# Designing a minibinder for a Roadblock/LC7 domain

The target, a Roadblock/LC7 domain-containing protein from Myxococcia: MQIADVSASDRRNRRSDDLATALRFLLAAQRDRAGLTHLILADSEGMLIAWDGDAAECEELAAYAPFIARGEGYVLDSRRLAGVSVHTFKVRNDEELLLLLRGPGEADSLASTLLSSIEGVARILAR

The starting binder, 64 residues long: MILDLFHRIFYKLLRYAKNRKFKRLAIRYLRMFADASDEEQEKVFEEFMEELKEEFPEVFEEFL

The predicted pose of the binder on its target:
């Protein structure tokens, strides 16, 4: 009994895994290049899409990202925000995403990493 | 006050962040607190605790 193991569900899962893998690879490369402790892509609700860094810390920081992006950081413990910056950008005109960076570098020294990361994310999510 | 109490609870709850259903609950209430007036905060807190008790009773019991 040799029946084909491939299904439509498997093809959809492989595409989703390919996107997630591409995003994680991009973030890992940018995190390493910039010397960051965390690089996180989250949706506007604070749910992780992709990340590189300690997993538990990334979950926590992603939850904070929408508040930081709106200037509502006062709701959060300021010590948990050390070295954190959050940047809002749009993909496909209808979806707003959050990129959170954490690390020892100065914000202006990270401009290249920020632009490269946003551009790479937009390309991956476009196809 | 009420906000401080919620922050203590919220930070304890972040260790459950791997549970996506729980994380969405916690984030939704943090946003409701951020938007609430002083008069609304007690109601928001009561709603949070009731939903926590119903949906995540083992987590709720950590605050007894």
């Amino acid at each position: 009994m040799q029946i084909a193991d491939v299904s439509a569900s498997d093809r959809r899962n492989r595409r989703s895994d390919d996107l997630a893998t591409a995003l994680r690879f991009l973030l890992a490369a940018q995190r390493d290049r910039a010397g960051l402790t965390h690089l996180i892509l989250a949706d506007s609700e604070g749910m992780l899409i992709a990340w590189d860094g300690d997993a538990a810390e990334c979950e926590e920081l992603a939850a904070y990202a929408p508040f930081i992006a709106r200037g509502e950081g006062y709701v959060l413990d300021s010590r948990r925000l050390a070295g954190v910056s959050v940047h809002t950008f749009k993909v496909r005109n209808d979806e707003e995403l959050l990129l959170l960076l954490r690390g020892p570098g100065e914000a202006d020294s990270l401009a290249s990493t920020l632009l490269s990361s946003i551009e790479g994310v937009a390309r991956i999510l476009a196809r | 006050m009420i906000l401080d109490l919620f922050h203590r609870i919220f930070y304890k709850l972040l260790r459950y962040a791997k549970n996506r259903k729980f994380k969405r609950l916690a984030i939704r209430y943090l946003r409701m607190f951020a938007d609430a007036s002083d008069e609304e905060q007690e109601k928001v807190f009561e709603e949070f605790m009731e939903e926590l008790k119903e949906e995540f009773p083992e987590v709720f019991e950590e605050f007894l």

The site on the target combined a hydrophobic stretch, including M47, A63, Y64, F67 and V75, with acidic residues such as E45, E59 and E60 and the basic R70 and R80. The binder met it with its first two helices.

All structures and outcomes here came from computational prediction, and none was measured. Each step was compared with the parent, the best design up to that point.

## Helix 2 against the target's M47 and F67

Step 1 combined K to E at position 23, I to V at position 27 and R to N at position 31. Predicted binding suffered, and the variant could not be placed reliably. The binder's K23 had formed a salt bridge with target E59 and hydrogen bonds to the backbone of G46 and E59, while I27 lay against target A63 and R31 against F67. Putting an acid beside E59 was a plausible cause, but the three replacements were not separated.

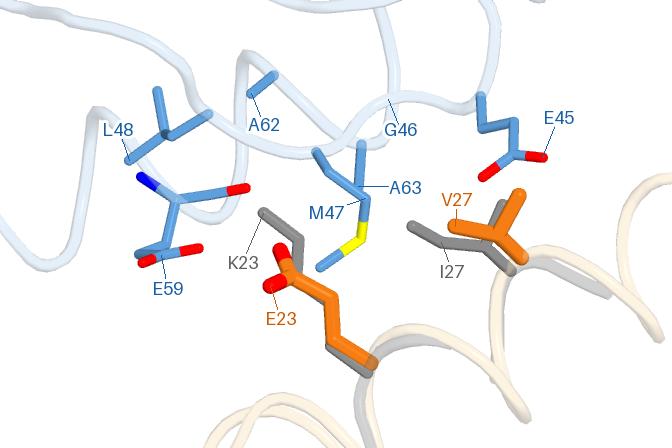
K to E at position 23 and I to V at position 27, overlaid on the parent's pose near target M47, E59 and A63, with old side chains gray, new ones orange and the target blue. These views use one predicted model apiece and draw its polar contacts as dashes; some don't hold up in repeat predictions, and the text doesn't count them.

With I to H at position 27 alone, in step 2, predicted binding stayed about level. Where isoleucine had rested on target A63, histidine hydrogen-bonded to that residue's backbone and reached F67. The binder's R20 gained salt bridges to target D43 and E45, but K23 lost its backbone bond to E59. Gains and losses may have cancelled, and the parent stayed.

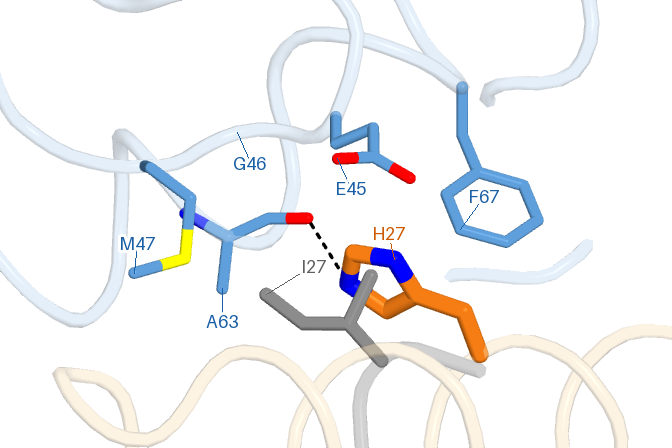
I to H at position 27, beside target A63 and F67.

## Helix 1 and the binder's far end

Step 3 introduced R to D at position 8, and what we got was no real shift in predicted binding. Neither side chain held a contact with the target, which probably explains why a charge reversal was tolerated. It was not kept.

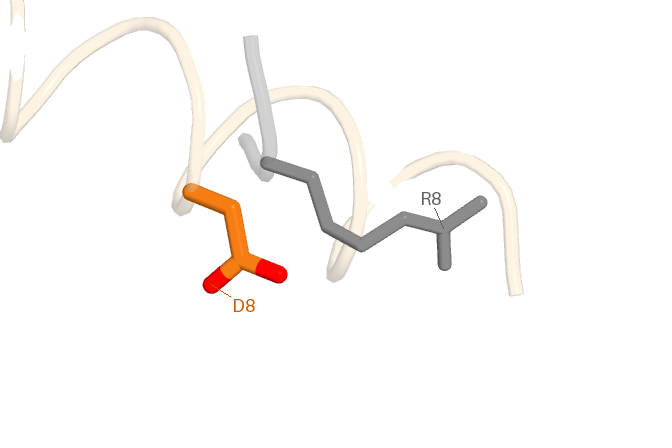
R to D at position 8, with no target residue near enough to draw.

When we put F to L at position 10 into the binder, in step 4, predicted affinity rose sharply. Phenylalanine had pressed against target Y64, whereas leucine only grazed it. Elsewhere, the binder's H7 settled onto target L76 and D77, and R15 onto A56. Losing the bulky ring may have let helix 1 seat better as a whole. This became the parent.

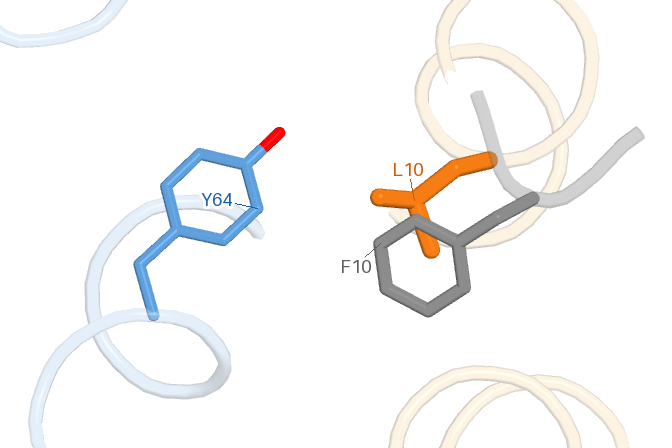
F to L at position 10, beside target Y64.

As for step 5, F to V at position 63, predicted binding suffered. This position in the binder's helix 4 had no lasting target contact either way. The binder's L30 gained target Y64 and R15 lost A56, but that exchange did not clearly explain the decline. The replacement was dropped.

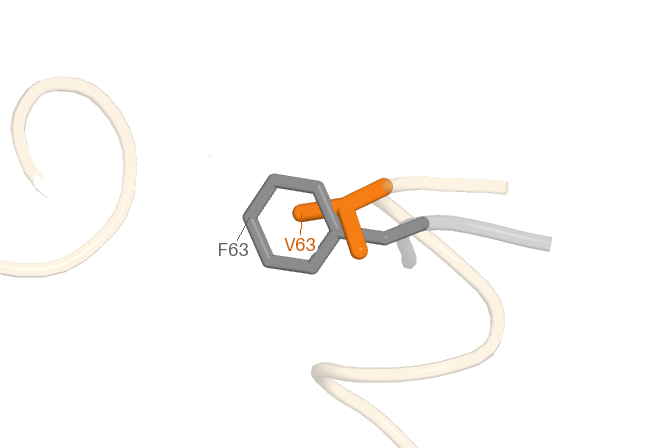
F to V at position 63, with no target residue in drawing range.

## The edge around the target's Y74 and V75

Step 6 brought R to Q at position 15, R to E at position 31 and A to V at position 34. With these in place, predicted binding fell steeply, leaving no dependable arrangement of the complex. The binder's R15 had paired with target E57 and E60, and R31 with E72, although each also sat near a target arginine. A34 had nestled against target V75 and made a backbone hydrogen bond to Y74. Lost charge pairing or crowding could have been responsible.

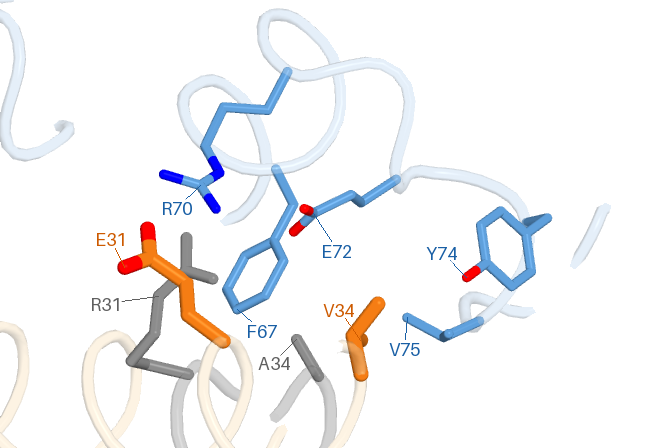
R to E at position 31 and A to V at position 34, near target F67, E72, Y74 and V75.

Step 7 introduced L to V at position 3, H to F at position 7 and A to L at position 34, and gave a large decline in predicted binding. Again the docking was uncertain. The binder's L3 had only brushed target Y74, but H7 had hydrogen-bonded to the backbone of V75, which a phenylalanine side chain cannot do. Position 34 had now been enlarged in two much weaker variants, suggesting limited room, though never on its own.

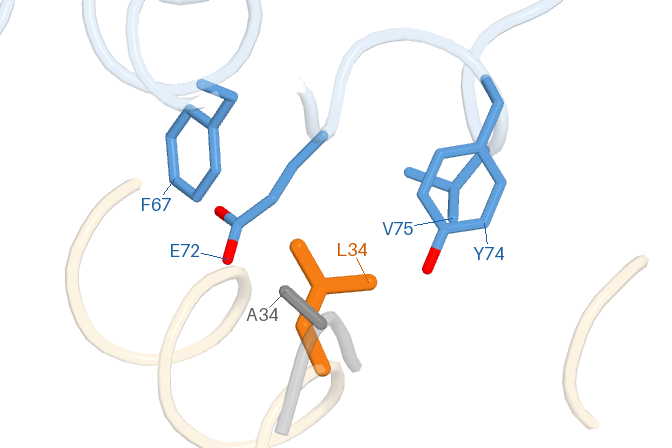
A to L at position 34, near target Y74 and V75.

When step 8 put in L to Y at position 3, R to I at position 24 and F to V at position 33, predicted affinity dropped heavily, with no trustworthy placement. The binder's L3 and F33 had made only glancing contact with target Y74 and V75 respectively. R24 had a salt bridge to target E45 that isoleucine could not reproduce, though its share of the loss was unknown. None of these three variants displaced the parent.

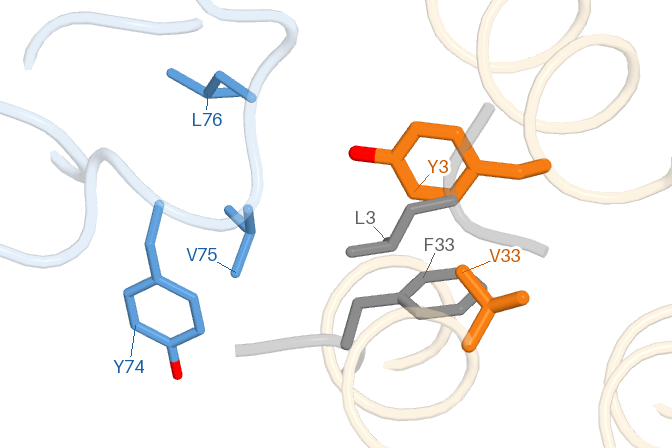
L to Y at position 3 and F to V at position 33, near target Y74, V75 and L76.

## Helix 2 and the target's acidic loop

Step 9 returned to I to H at position 27, now on the parent carrying L10, and predicted binding was essentially unaffected. Histidine kept the contact with target F67 and bonded to the backbone of A63, and the binder's R20 again paired with D43 and E45. In exchange, H7, K23 and A34 lost hydrogen bonds to target V75, E59 and Y74 respectively. It looked like another even trade and was not kept.

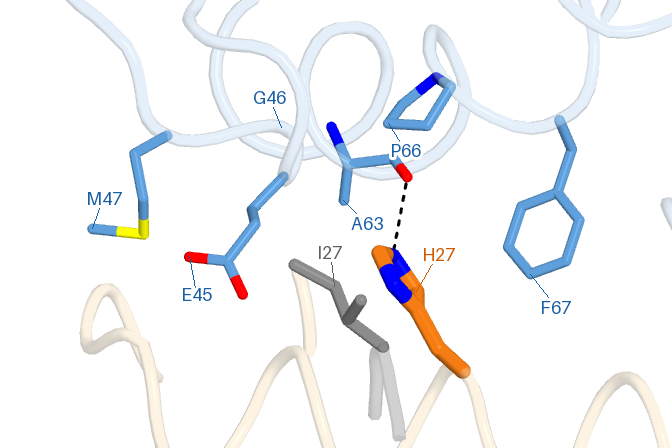
I to H at position 27, near target A63, P66 and F67.

With R to Q at position 24, in step 10, predicted binding fell a long way. Arginine had formed a salt bridge with target E45, while neutral glutamine found no steady partner. This single replacement, which we discarded, pointed to a need for positive charge here and fitted the isoleucine result in step 8.

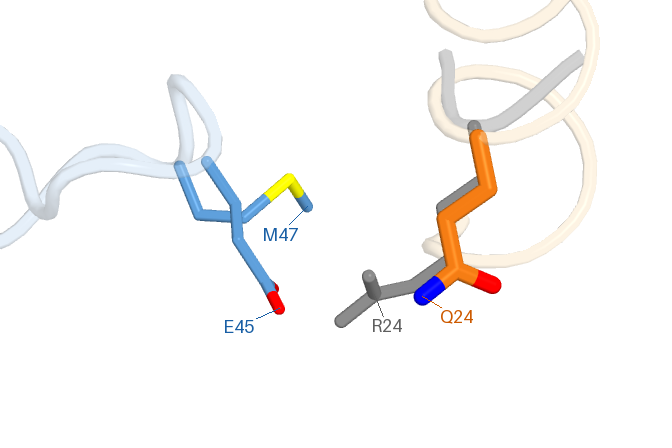
R to Q at position 24, near target E45 and M47.

Step 11 introduced H to A at position 7, R to M at position 20 and R to H at position 31. The result was a major decline in predicted binding and an unresolved binding mode, so the parent stayed. Alanine removed the ring that had lain on target L76 and D77. The other replacements took away arginines, one resting on target M47 and the other spanning F67 and E72. No one of them could be singled out.

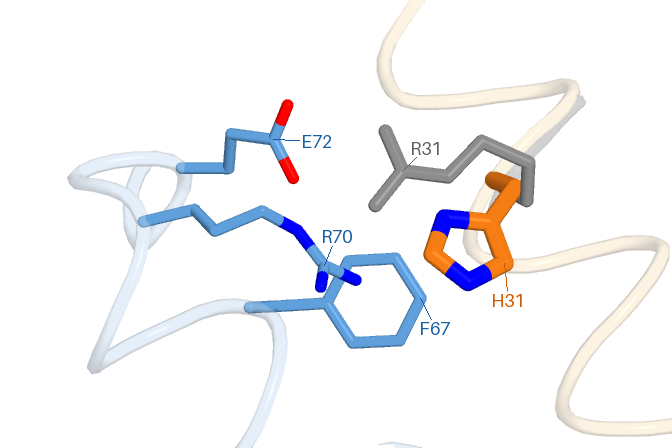
R to H at position 31, overlaid on the parent's pose near target F67, R70 and E72.

When we put in R to K at position 28, in step 12, predicted affinity fell sharply and the binder's placement became unreliable. The charge was conserved and R28 had no stable target contact, so the contacts offered no explanation. We kept the arginine.

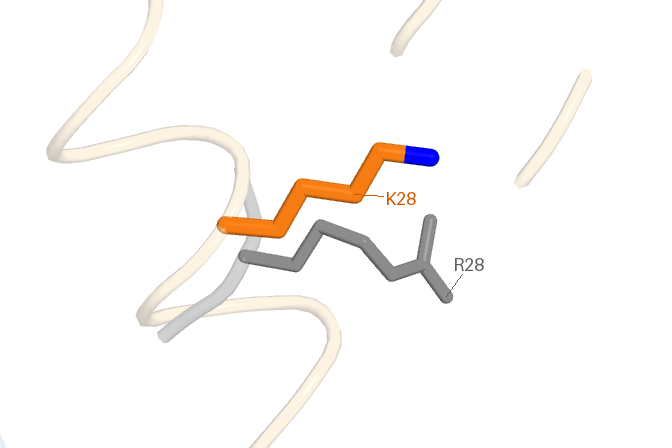
R to K at position 28, with no target residue close enough to show.

Step 13 combined L to F at position 25, I to H at position 27 and M to L at position 49. Predicted binding improved, and all three were carried forward. Histidine engaged target A63 and F67 as before, while the binder's K18 gained target E59 and R20 paired with D43. Some contacts went, including the binder's L14 against target E60. Positions 25 and 49 held no target contacts, but histidine alone had been neutral, so they may have helped through the binder's own packing.

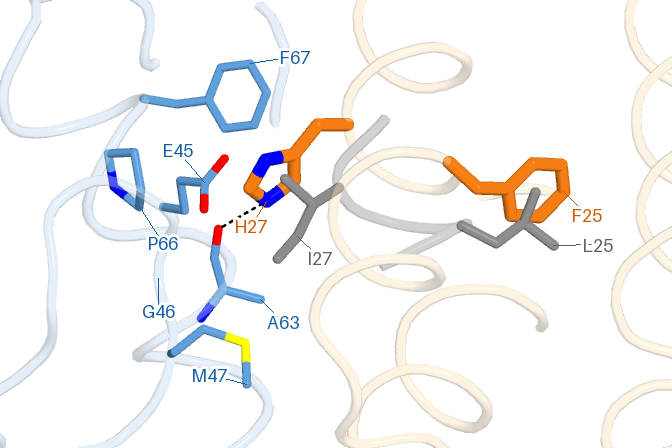
I to H at position 27 and L to F at position 25, with target M47, A63 and F67.

## Helix 1 along the target's E60 and Y64, and the binder's tail

With L to M at position 10, in step 14, predicted binding rose, giving a new parent. Neither residue steadily touched the target in this background, and the binder's L30 lost its contact with target V75, so the contacts did not account for the gain. A flexible hydrophobic side chain may simply have fitted this position better than a ring or a branch.

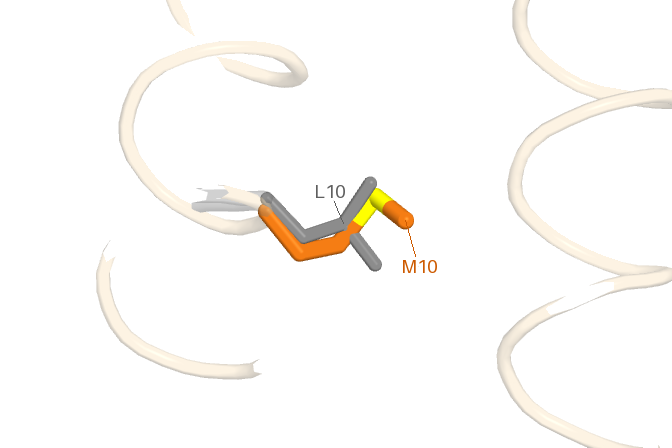
L to M at position 10, with no target residue near enough to draw.

Step 15 introduced L to V at position 64, with no appreciable shift in predicted binding. This was the binder's terminal residue, without a regular target contact in either form. The leucine stayed.

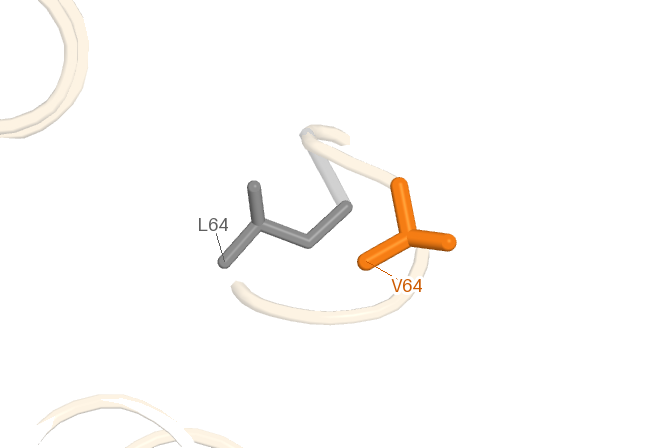
L to V at position 64, with no target residue in drawing range.

When step 16 put in L to R at position 14, predicted affinity plunged, and no convincing complex emerged. Leucine had sat against target A63 and Y64. A long, charged side chain probably suited that hydrophobic patch poorly, even with target acids nearby. The parent was retained.

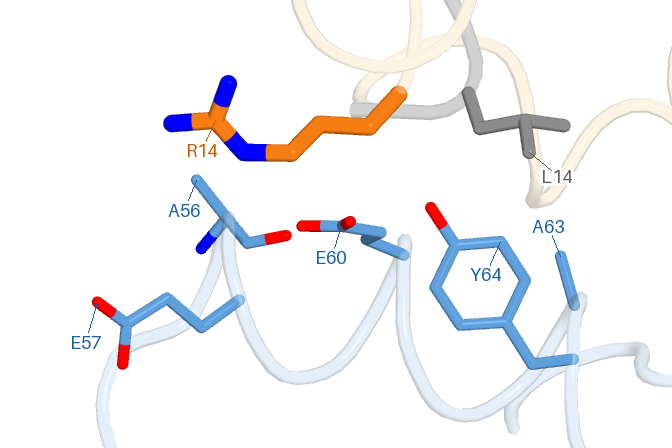
L to R at position 14, overlaid on the parent's pose near target E60, A63 and Y64.

Step 17 combined Y to S at position 11, N to S at position 19 and F to V at position 63. Predicted binding improved, and all three were kept. Tyrosine had leaned on target E60 and R80, whereas the small serine hydrogen-bonded to both. The binder's L14 regained target E60, while R15 stopped resting on E57. Position 19 still only skimmed target M47, and V63, unfavorable alone on an earlier parent, made no steady contact. S11 was the likeliest contributor, but it was never tested alone.

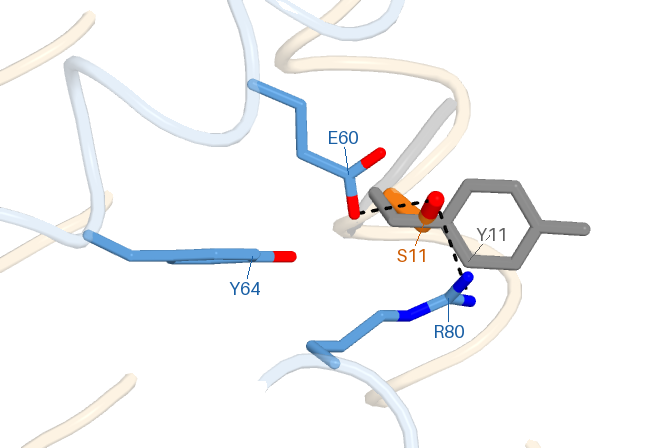
Y to S at position 11, near target E60, Y64 and R80.

## The interface as a whole

The best design came from step 17. It was predicted to bind far better than the start, with a confidently modelled interface.

Its sequence: MILDLFHRIMSKLLRYAKSRKFKRFAHRYLRMFADASDEEQEKVFEEFLEELKEEFPEVFEEVL

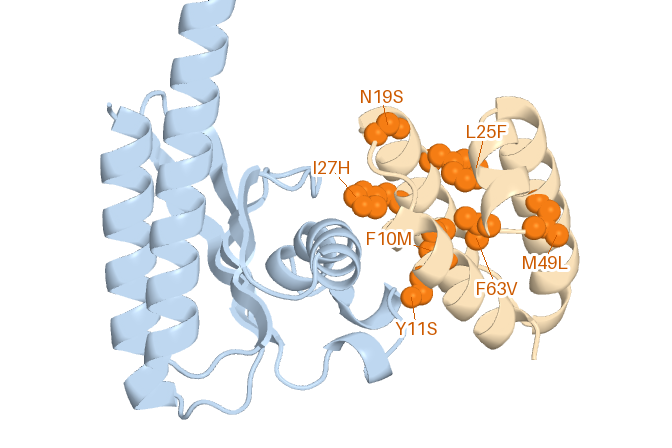
The final complex, with the target pale blue, the binder pale orange and side chains that differ from the start as orange spheres.

The predictions favored a binder with a hydrophobic center and basic side chains facing the target's acids. Single replacements gave the firmest evidence: leucine at position 14 against target A63 and Y64, arginine at position 24 for E45, and methionine or leucine over phenylalanine at position 10. Arginine at position 28 was also preferred to lysine, for reasons the contacts did not reveal.

Other preferences rested on combined replacements and modelled contacts. The binder's R15, R20, K23 and R31 paired with target E60, D43 and E45, E59, and E72 respectively. Its H7 lay on target L76 and D77, L30 on F67 and L76, and the small A34 on Y74 and V75. A small hydrogen-bonding residue suited position 11, between target E60 and R80, and position 27 accepted isoleucine or histidine beside A63 and F67.

The predictions argued against charge at position 14, a neutral residue at position 24 and an aromatic ring at position 10. More tentatively, they disfavored losing H7 or the other basic contacts, and adding bulk at position 34.